The target is the ribosomal processing cysteine protease Prp from Oscillospiraceae, possibly a single domain of it: MVVCDFLKDPKGELLGFLMEGHAGSGREDKGEEIVCAAVSSAAYLVVNTITDVLHAEAVVDTADGRCSLKLPSGRAYSSQPILEGFKLHMLGLEEQYPKRIKVRYQEV

The starting binder is an antibody Fv, numbered sequentially along each chain: VH: QVQLQQSGAELVKPGASVKISCKASGYTFTFDLDNWVKQRPGKGLEWIGQIDPDIGITNYNGKFKGKATLTADKSSSTAYMQFSSLTSEDSAVYFCARYEDSPDELWEYWGQGTTLTVSS VL: DIQMTQTTSSLSASLGDRVSISCRASQDIGKGVNWYQQKPDGTVKLLIHYAKQLQSGVPSRFSGSGFGTDYSLTITNLEQEDIATYFCQQDHSVHWTFGAGTKLEIK

The site spans strands, loops and a helix of the target. Light His92 and Val94 form backbone hydrogen bonds with target Tyr105, on a strand whose Lys102 makes a salt bridge with light Asp91 and whose Arg104 hydrogen-bonds to heavy Gln50. Light Lys31 and Tyr50 meet the target's helix at Glu94 and Glu95, while heavy Tyr99 and Trp107 rest on target loop residues Met1 and Lys99. All structures and outcomes here are computed, and none is measured.

The first variant, heavy D101S + light S93G, is predicted to weaken binding greatly. Heavy Asp101 in CDR-H3 only grazes target Ala23 and Arg100, and light Ser93 in CDR-L3 brushes target Tyr105. The variant cannot be placed reliably on the target, which such faint contacts do not explain. Glycine may loosen the segment that pairs with the target strand. The starting sequence remains the working design.

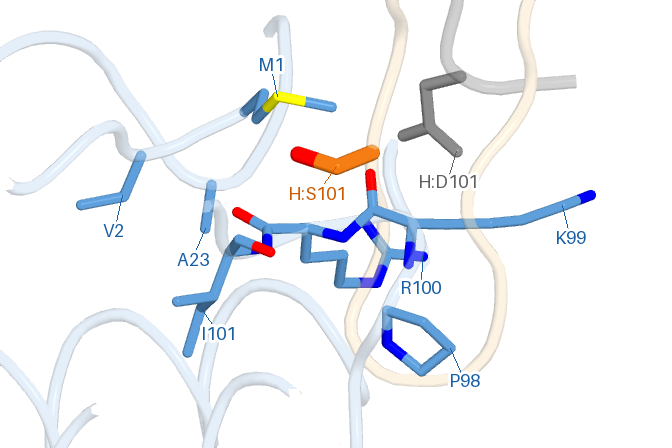
Heavy D101S near target Ala23 and Arg100, with the old side chain gray, the new one orange and target residues blue. The close-ups each come from a single predicted structure, whose polar contacts are dashed; the discussion ignores those that don't recur across predictions.

With heavy Y99E + W107Y, computed binding goes down sharply, and neither mutation is kept. These CDR-H3 aromatics originally lie against target Met1 and Lys99, respectively. Glutamate puts a charge beside a nonpolar methionine side chain, and tyrosine offers lysine a smaller ring surface. Either could explain why no dependable complex emerges.

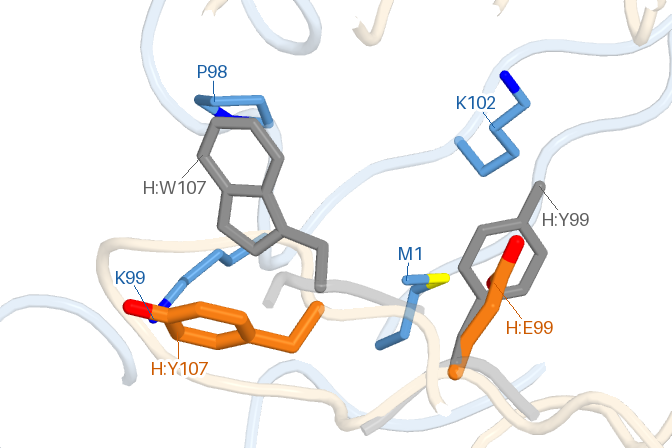
Heavy Y99E + W107Y beside target Met1 and Lys99.

Heavy D52T + Y99N is far less likely to bind, by the model, and is set aside. Heavy Asp52 in CDR-H2 sits near target Glu20, so threonine should ease a repulsion between acids. Asparagine, however, removes the ring that covers target Met1, and the binding mode becomes uncertain. Both substitutions of heavy Tyr99 suggest that its ring matters, although neither is tested alone.

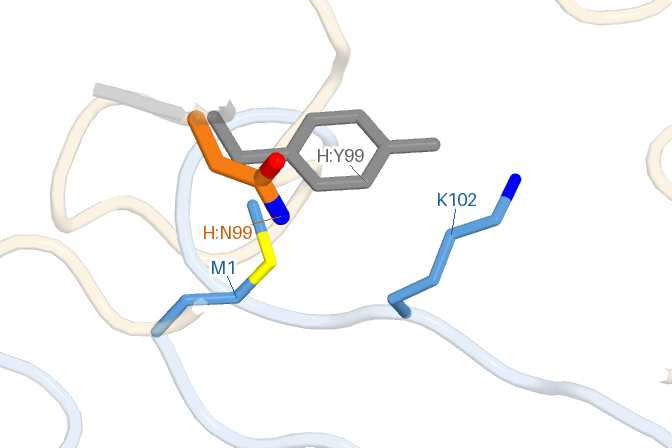
Heavy Y99N with target Met1 and Lys102.

For heavy I57T + light V94I, the modelled interaction gets much weaker, leaving the working design unchanged. Heavy Ile57 in CDR-H2 scarcely reaches target Glu20, whereas light Val94 lies against target Arg104 and bonds to the backbone of target Tyr105. A larger side chain might disturb that pairing, but the variant gives no trustworthy structure to confirm it.

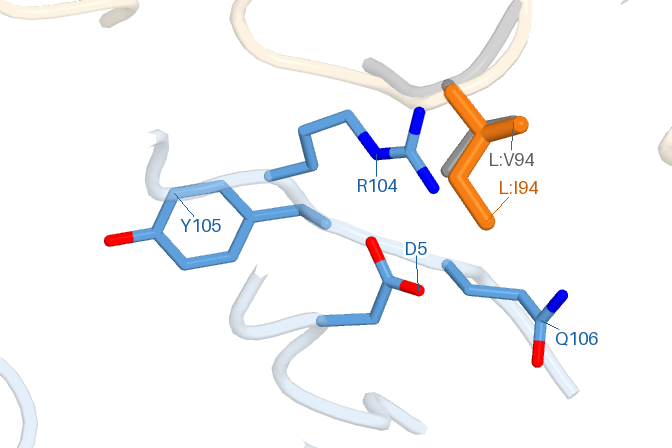
Light V94I alongside target Arg104, Tyr105 and Gln106.

Heavy L106Y + light G32S is predicted to strengthen binding and becomes the working design. Neither original residue holds a steady contact. Heavy Tyr106 in CDR-H3 now lies against target Met1 and Lys99, and light Ser32 in CDR-L1 hydrogen-bonds to target Lys102. The ring suits those long side chains, and the hydroxyl gives a lysine amine a polar partner. Together they appear to outweigh the loss of heavy Ile55's packing against target Glu20 and light Tyr50's hydrogen bond to target Glu94.

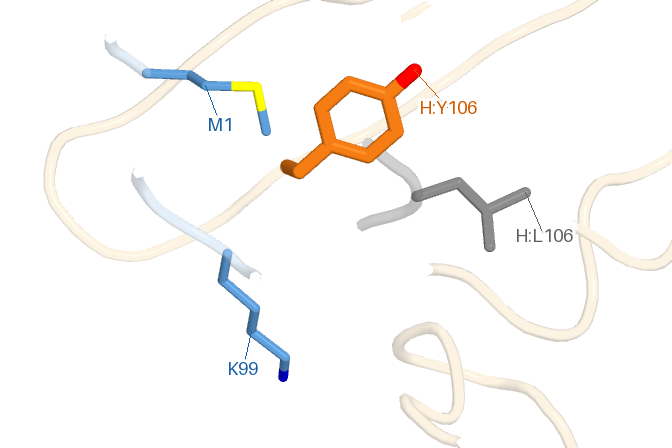
Heavy L106Y next to target Met1 and Lys99.

Heavy L33I + D104G sends computed binding far down and is dropped. Heavy Leu33 in CDR-H1 lightly touches target Arg104, and heavy Asp104 in CDR-H3 lies near the like-charged target Asp29. Removing that repulsion should help, yet the variant finds no convincing placement. Added loop flexibility from glycine or altered packing from isoleucine may be responsible.

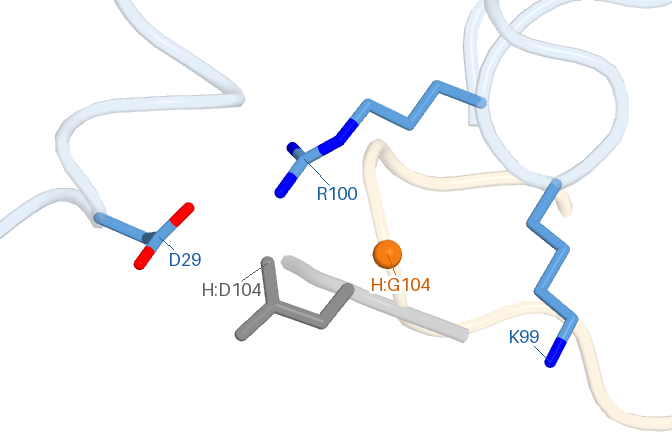
Heavy D104G with target Asp29, Lys99 and Arg100.

With light K31H + Q53W, the antibody is much less likely to bind, by the model, so both original residues stay. Light Lys31 in CDR-L1 forms a salt bridge with target Glu95, which a mostly neutral histidine would replace poorly. Light Gln53 in CDR-L2 rests on target Pro98, where tryptophan may be too bulky. The variant's geometry is too uncertain to separate these effects.

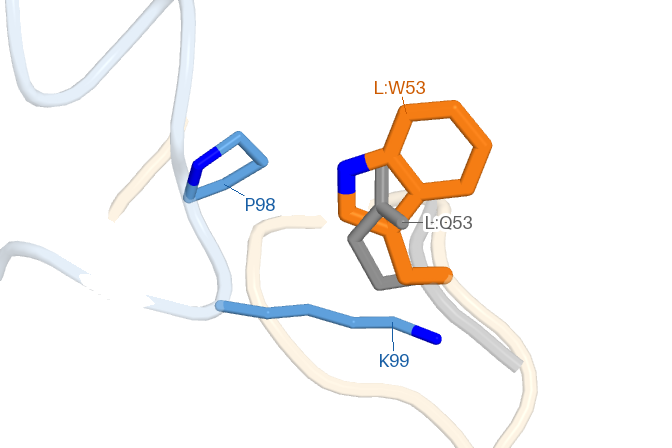
Light Q53W near target Pro98 and Lys99.

Heavy I55V + light D91W is predicted to weaken binding severely and is not retained. Heavy Ile55 in CDR-H2 contacts target Arg66 at this stage, and valine shortens its reach. Light Asp91 in CDR-L3 both packs and pairs its charge with target Lys102. Trading that acid for a large neutral ring plausibly contributes to the loss of a well-defined complex.

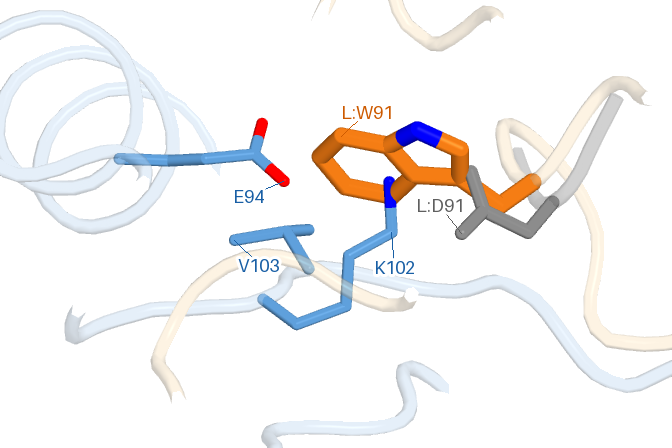
Light D91W with target Glu94, Lys102 and Val103.

For heavy I57T + D101L, computed binding goes up, and both mutations are carried forward. Heavy position 57 has no stable contact before or after. Heavy Asp101, which by now hydrogen-bonds to the backbone of target Met1, gives way to a leucine that only skims target Met1 and His22. Heavy Pro103 loses a backbone hydrogen bond to target Arg100, and heavy Asp104 approaches the like-charged target Glu32. These contacts do not explain the gain.

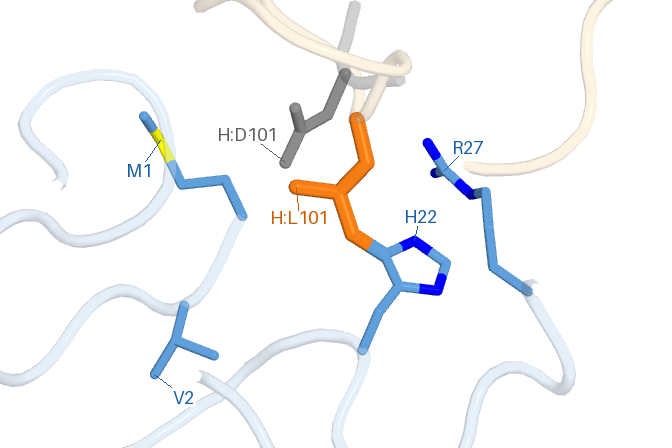
Heavy D101L among target Met1, His22 and Arg27.

Heavy S102E + light V94I makes the modelled interaction far weaker and is discarded. Heavy Ser102 in CDR-H3 has no lasting target contact, while light Val94 still engages target Arg104 and Tyr105. No reliable bound arrangement results, so it is unclear whether the added charge, the added bulk or their combination is poorly tolerated in this design.

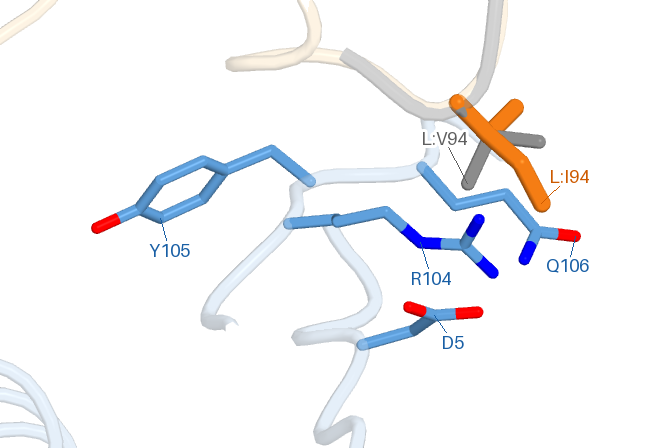
Light V94I beside target Asp5, Arg104, Tyr105 and Gln106.

Heavy P103D + light W96L is more likely to bind, by the model, and takes over as the working design. Heavy Pro103 in CDR-H3 only brushes target Glu32, and its replacement has no persistent contact. Neither residue at light position 96 in CDR-L3 has one either. The antibody shifts on the target, bringing heavy Tyr99 back against target Met1 and separating heavy Asp54 and Asp104 from target Glu20 and Glu32, respectively. The benefit is probably indirect, perhaps through reduced repulsion between acids.

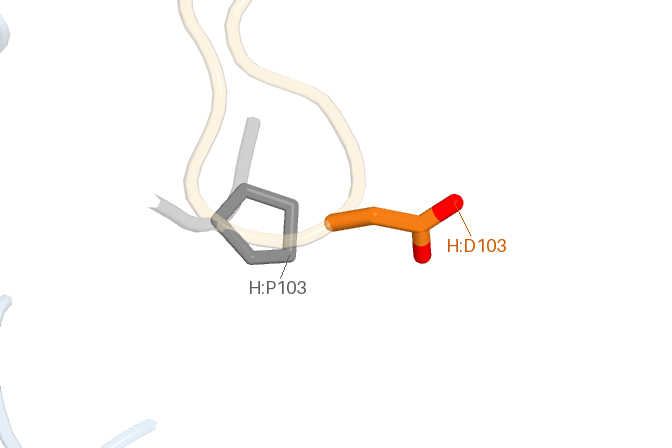
Heavy P103D, with no target residue near enough to be drawn.

Heavy L33A + light H49R leaves computed binding about the same and is not adopted. Alanine gives up heavy Leu33's marginal contact with target Val3. At light framework position 49, arginine keeps histidine's hydrogen bond to the backbone of target Pro98 but loses the packing there. Gains elsewhere may compensate, as heavy Leu101 meets target Lys99 and light Asp91 adds a backbone hydrogen bond to target Lys102.

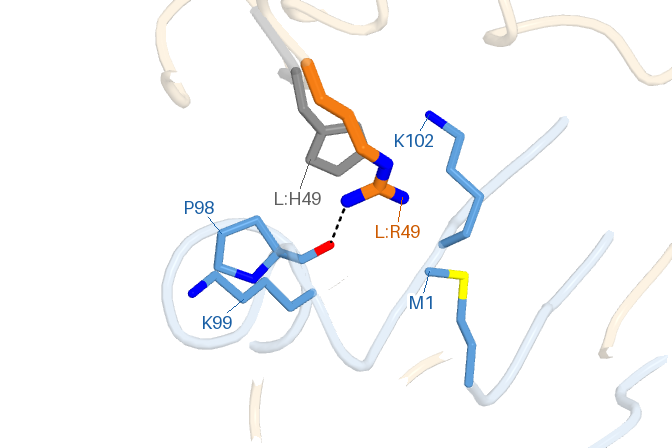
Light H49R close to target Pro98 and Lys99.

With heavy I55F + light Q53L, the modelled interaction gets stronger, and both mutations join the working design. Where heavy Ile55 packs only against target Glu20, phenylalanine also covers target Gly65 and Arg66. A flat ring plausibly fits the exposed glycine backbone and the aliphatic stems of the charged side chains. Light Leu53 keeps the contact with target Pro98, now with a nonpolar side chain suited to proline, and heavy Thr30 settles against target Ser25. Either mutation or both could supply the gain.

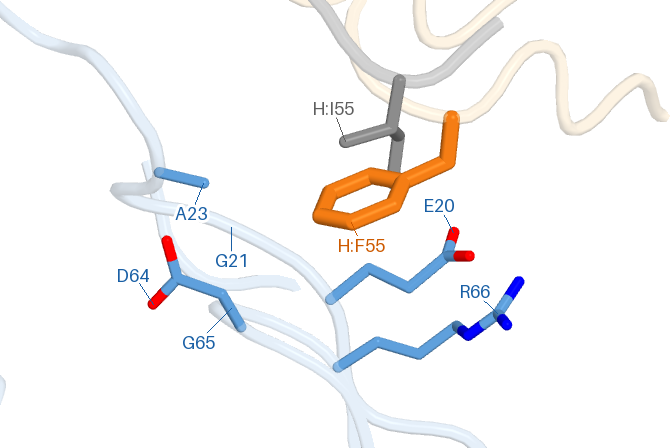
Heavy I55F with target Glu20, Gly65 and Arg66.

Heavy S102E + light V94I, repeated on this working design, leaves predicted binding essentially unchanged and is not kept. Heavy Glu102, like the serine, finds no steady partner. Light Ile94 preserves the backbone bond to target Tyr105 and the packing against target Gln106, but loses valine's contacts with target Asp5 and Arg104. Heavy Leu101 gains target Gly24 and Ser25, heavy Asp104 meets target Asp29, and heavy Thr30 leaves target Ser25. The earlier large penalty for this pair thus appears to depend on the surrounding sequence.

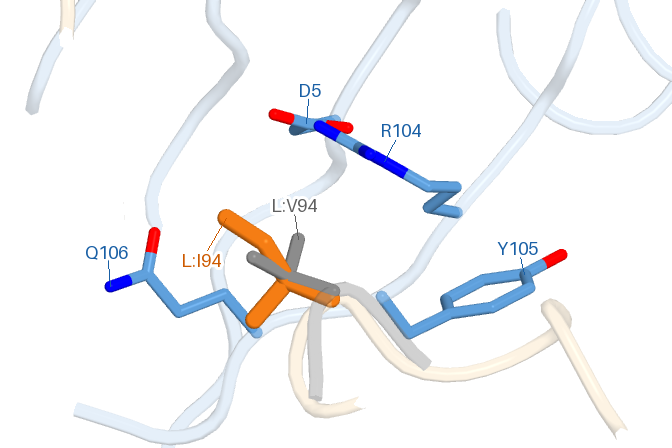
Light V94I near target Asp5, Arg104, Tyr105 and Gln106.

Heavy S102E + light S93Q is about as likely to bind, by the model, as the working design, which stays in place. Heavy Glu102 again lacks a stable contact, and light Gln93 grazes target Arg104 and Tyr105 just as serine does. Heavy Leu101 replaces heavy Thr30 against target Ser25, and heavy Tyr106 gains hydrogen bonds to the backbones of target His22 and Lys99, without a net predicted benefit.

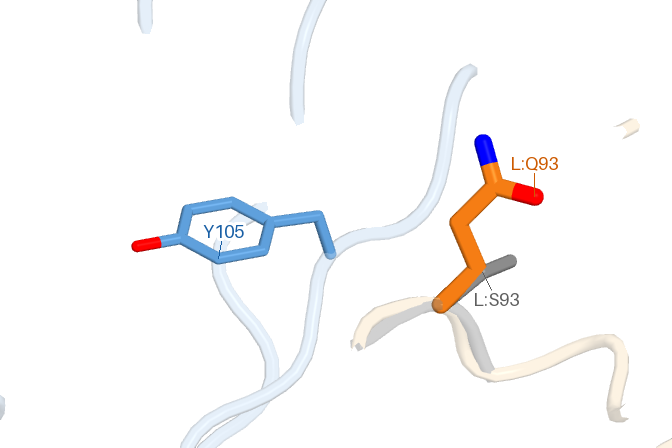
Light S93Q beside target Tyr105.

The best design overall carries heavy I55F + I57T + D101L + P103D + L106Y and light G32S + Q53L + W96L. It is far more likely to bind than the starting antibody, by the model, and its interface is predicted with confidence.

Its sequence is: VH: QVQLQQSGAELVKPGASVKISCKASGYTFTFDLDNWVKQRPGKGLEWIGQIDPDFGTTNYNGKFKGKATLTADKSSSTAYMQFSSLTSEDSAVYFCARYELSDDEYWEYWGQGTTLTVSS VL: DIQMTQTTSSLSASLGDRVSISCRASQDIGKSVNWYQQKPDGTVKLLIHYAKLLQSGVPSRFSGSGFGTDYSLTITNLEQEDIATYFCQQDHSVHLTFGAGTKLEIK

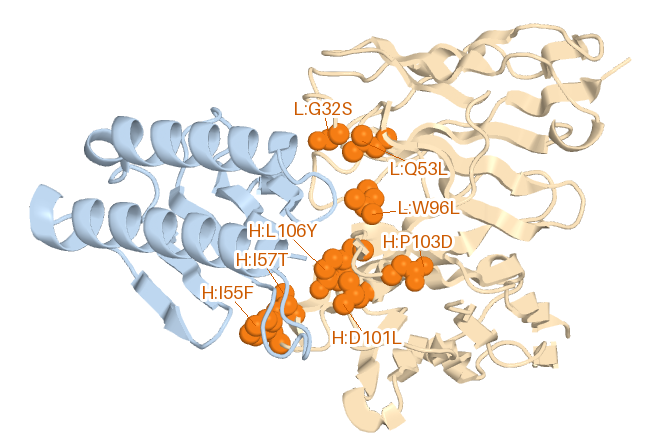
The whole final complex, with the target pale blue, the binder pale orange and side chains that differ from the start as orange spheres.

On this target, the predictions favor a light chain that follows the strand and complements nearby charges. Light His92 and Val94 supply backbone bonds to target Tyr105, with valine a safer choice than isoleucine. Target Lys102 takes an acid at light 91 and a small hydroxyl at light 32, and target Glu95 takes a lysine at light 31. Light His49, Tyr50 and Leu53 surround target Pro98 with rings and moderate nonpolar bulk.

In the heavy chain, the predictions favor aromatics: Phe55 over target Glu20, Gly65 and Arg66, Tyr99 on target Met1, and Trp107 on target Lys99. Polar side chains complete the final interface, with heavy Gln50 bonding to target Arg104, heavy Thr57 to target Glu20, and heavy Asp32 to the backbone of target Met1. Target Arg27 receives packing from heavy Leu101 and a salt bridge from heavy Asp104.

The predictions disfavor variants that shrink or remove the aromatics at heavy 99 and 107, give up the light-chain salt bridges, put tryptophan at light 53 or 91, or introduce glycine at light 93 or heavy 104. Because every variant changes a pair of residues, these preferences for individual positions remain inferences.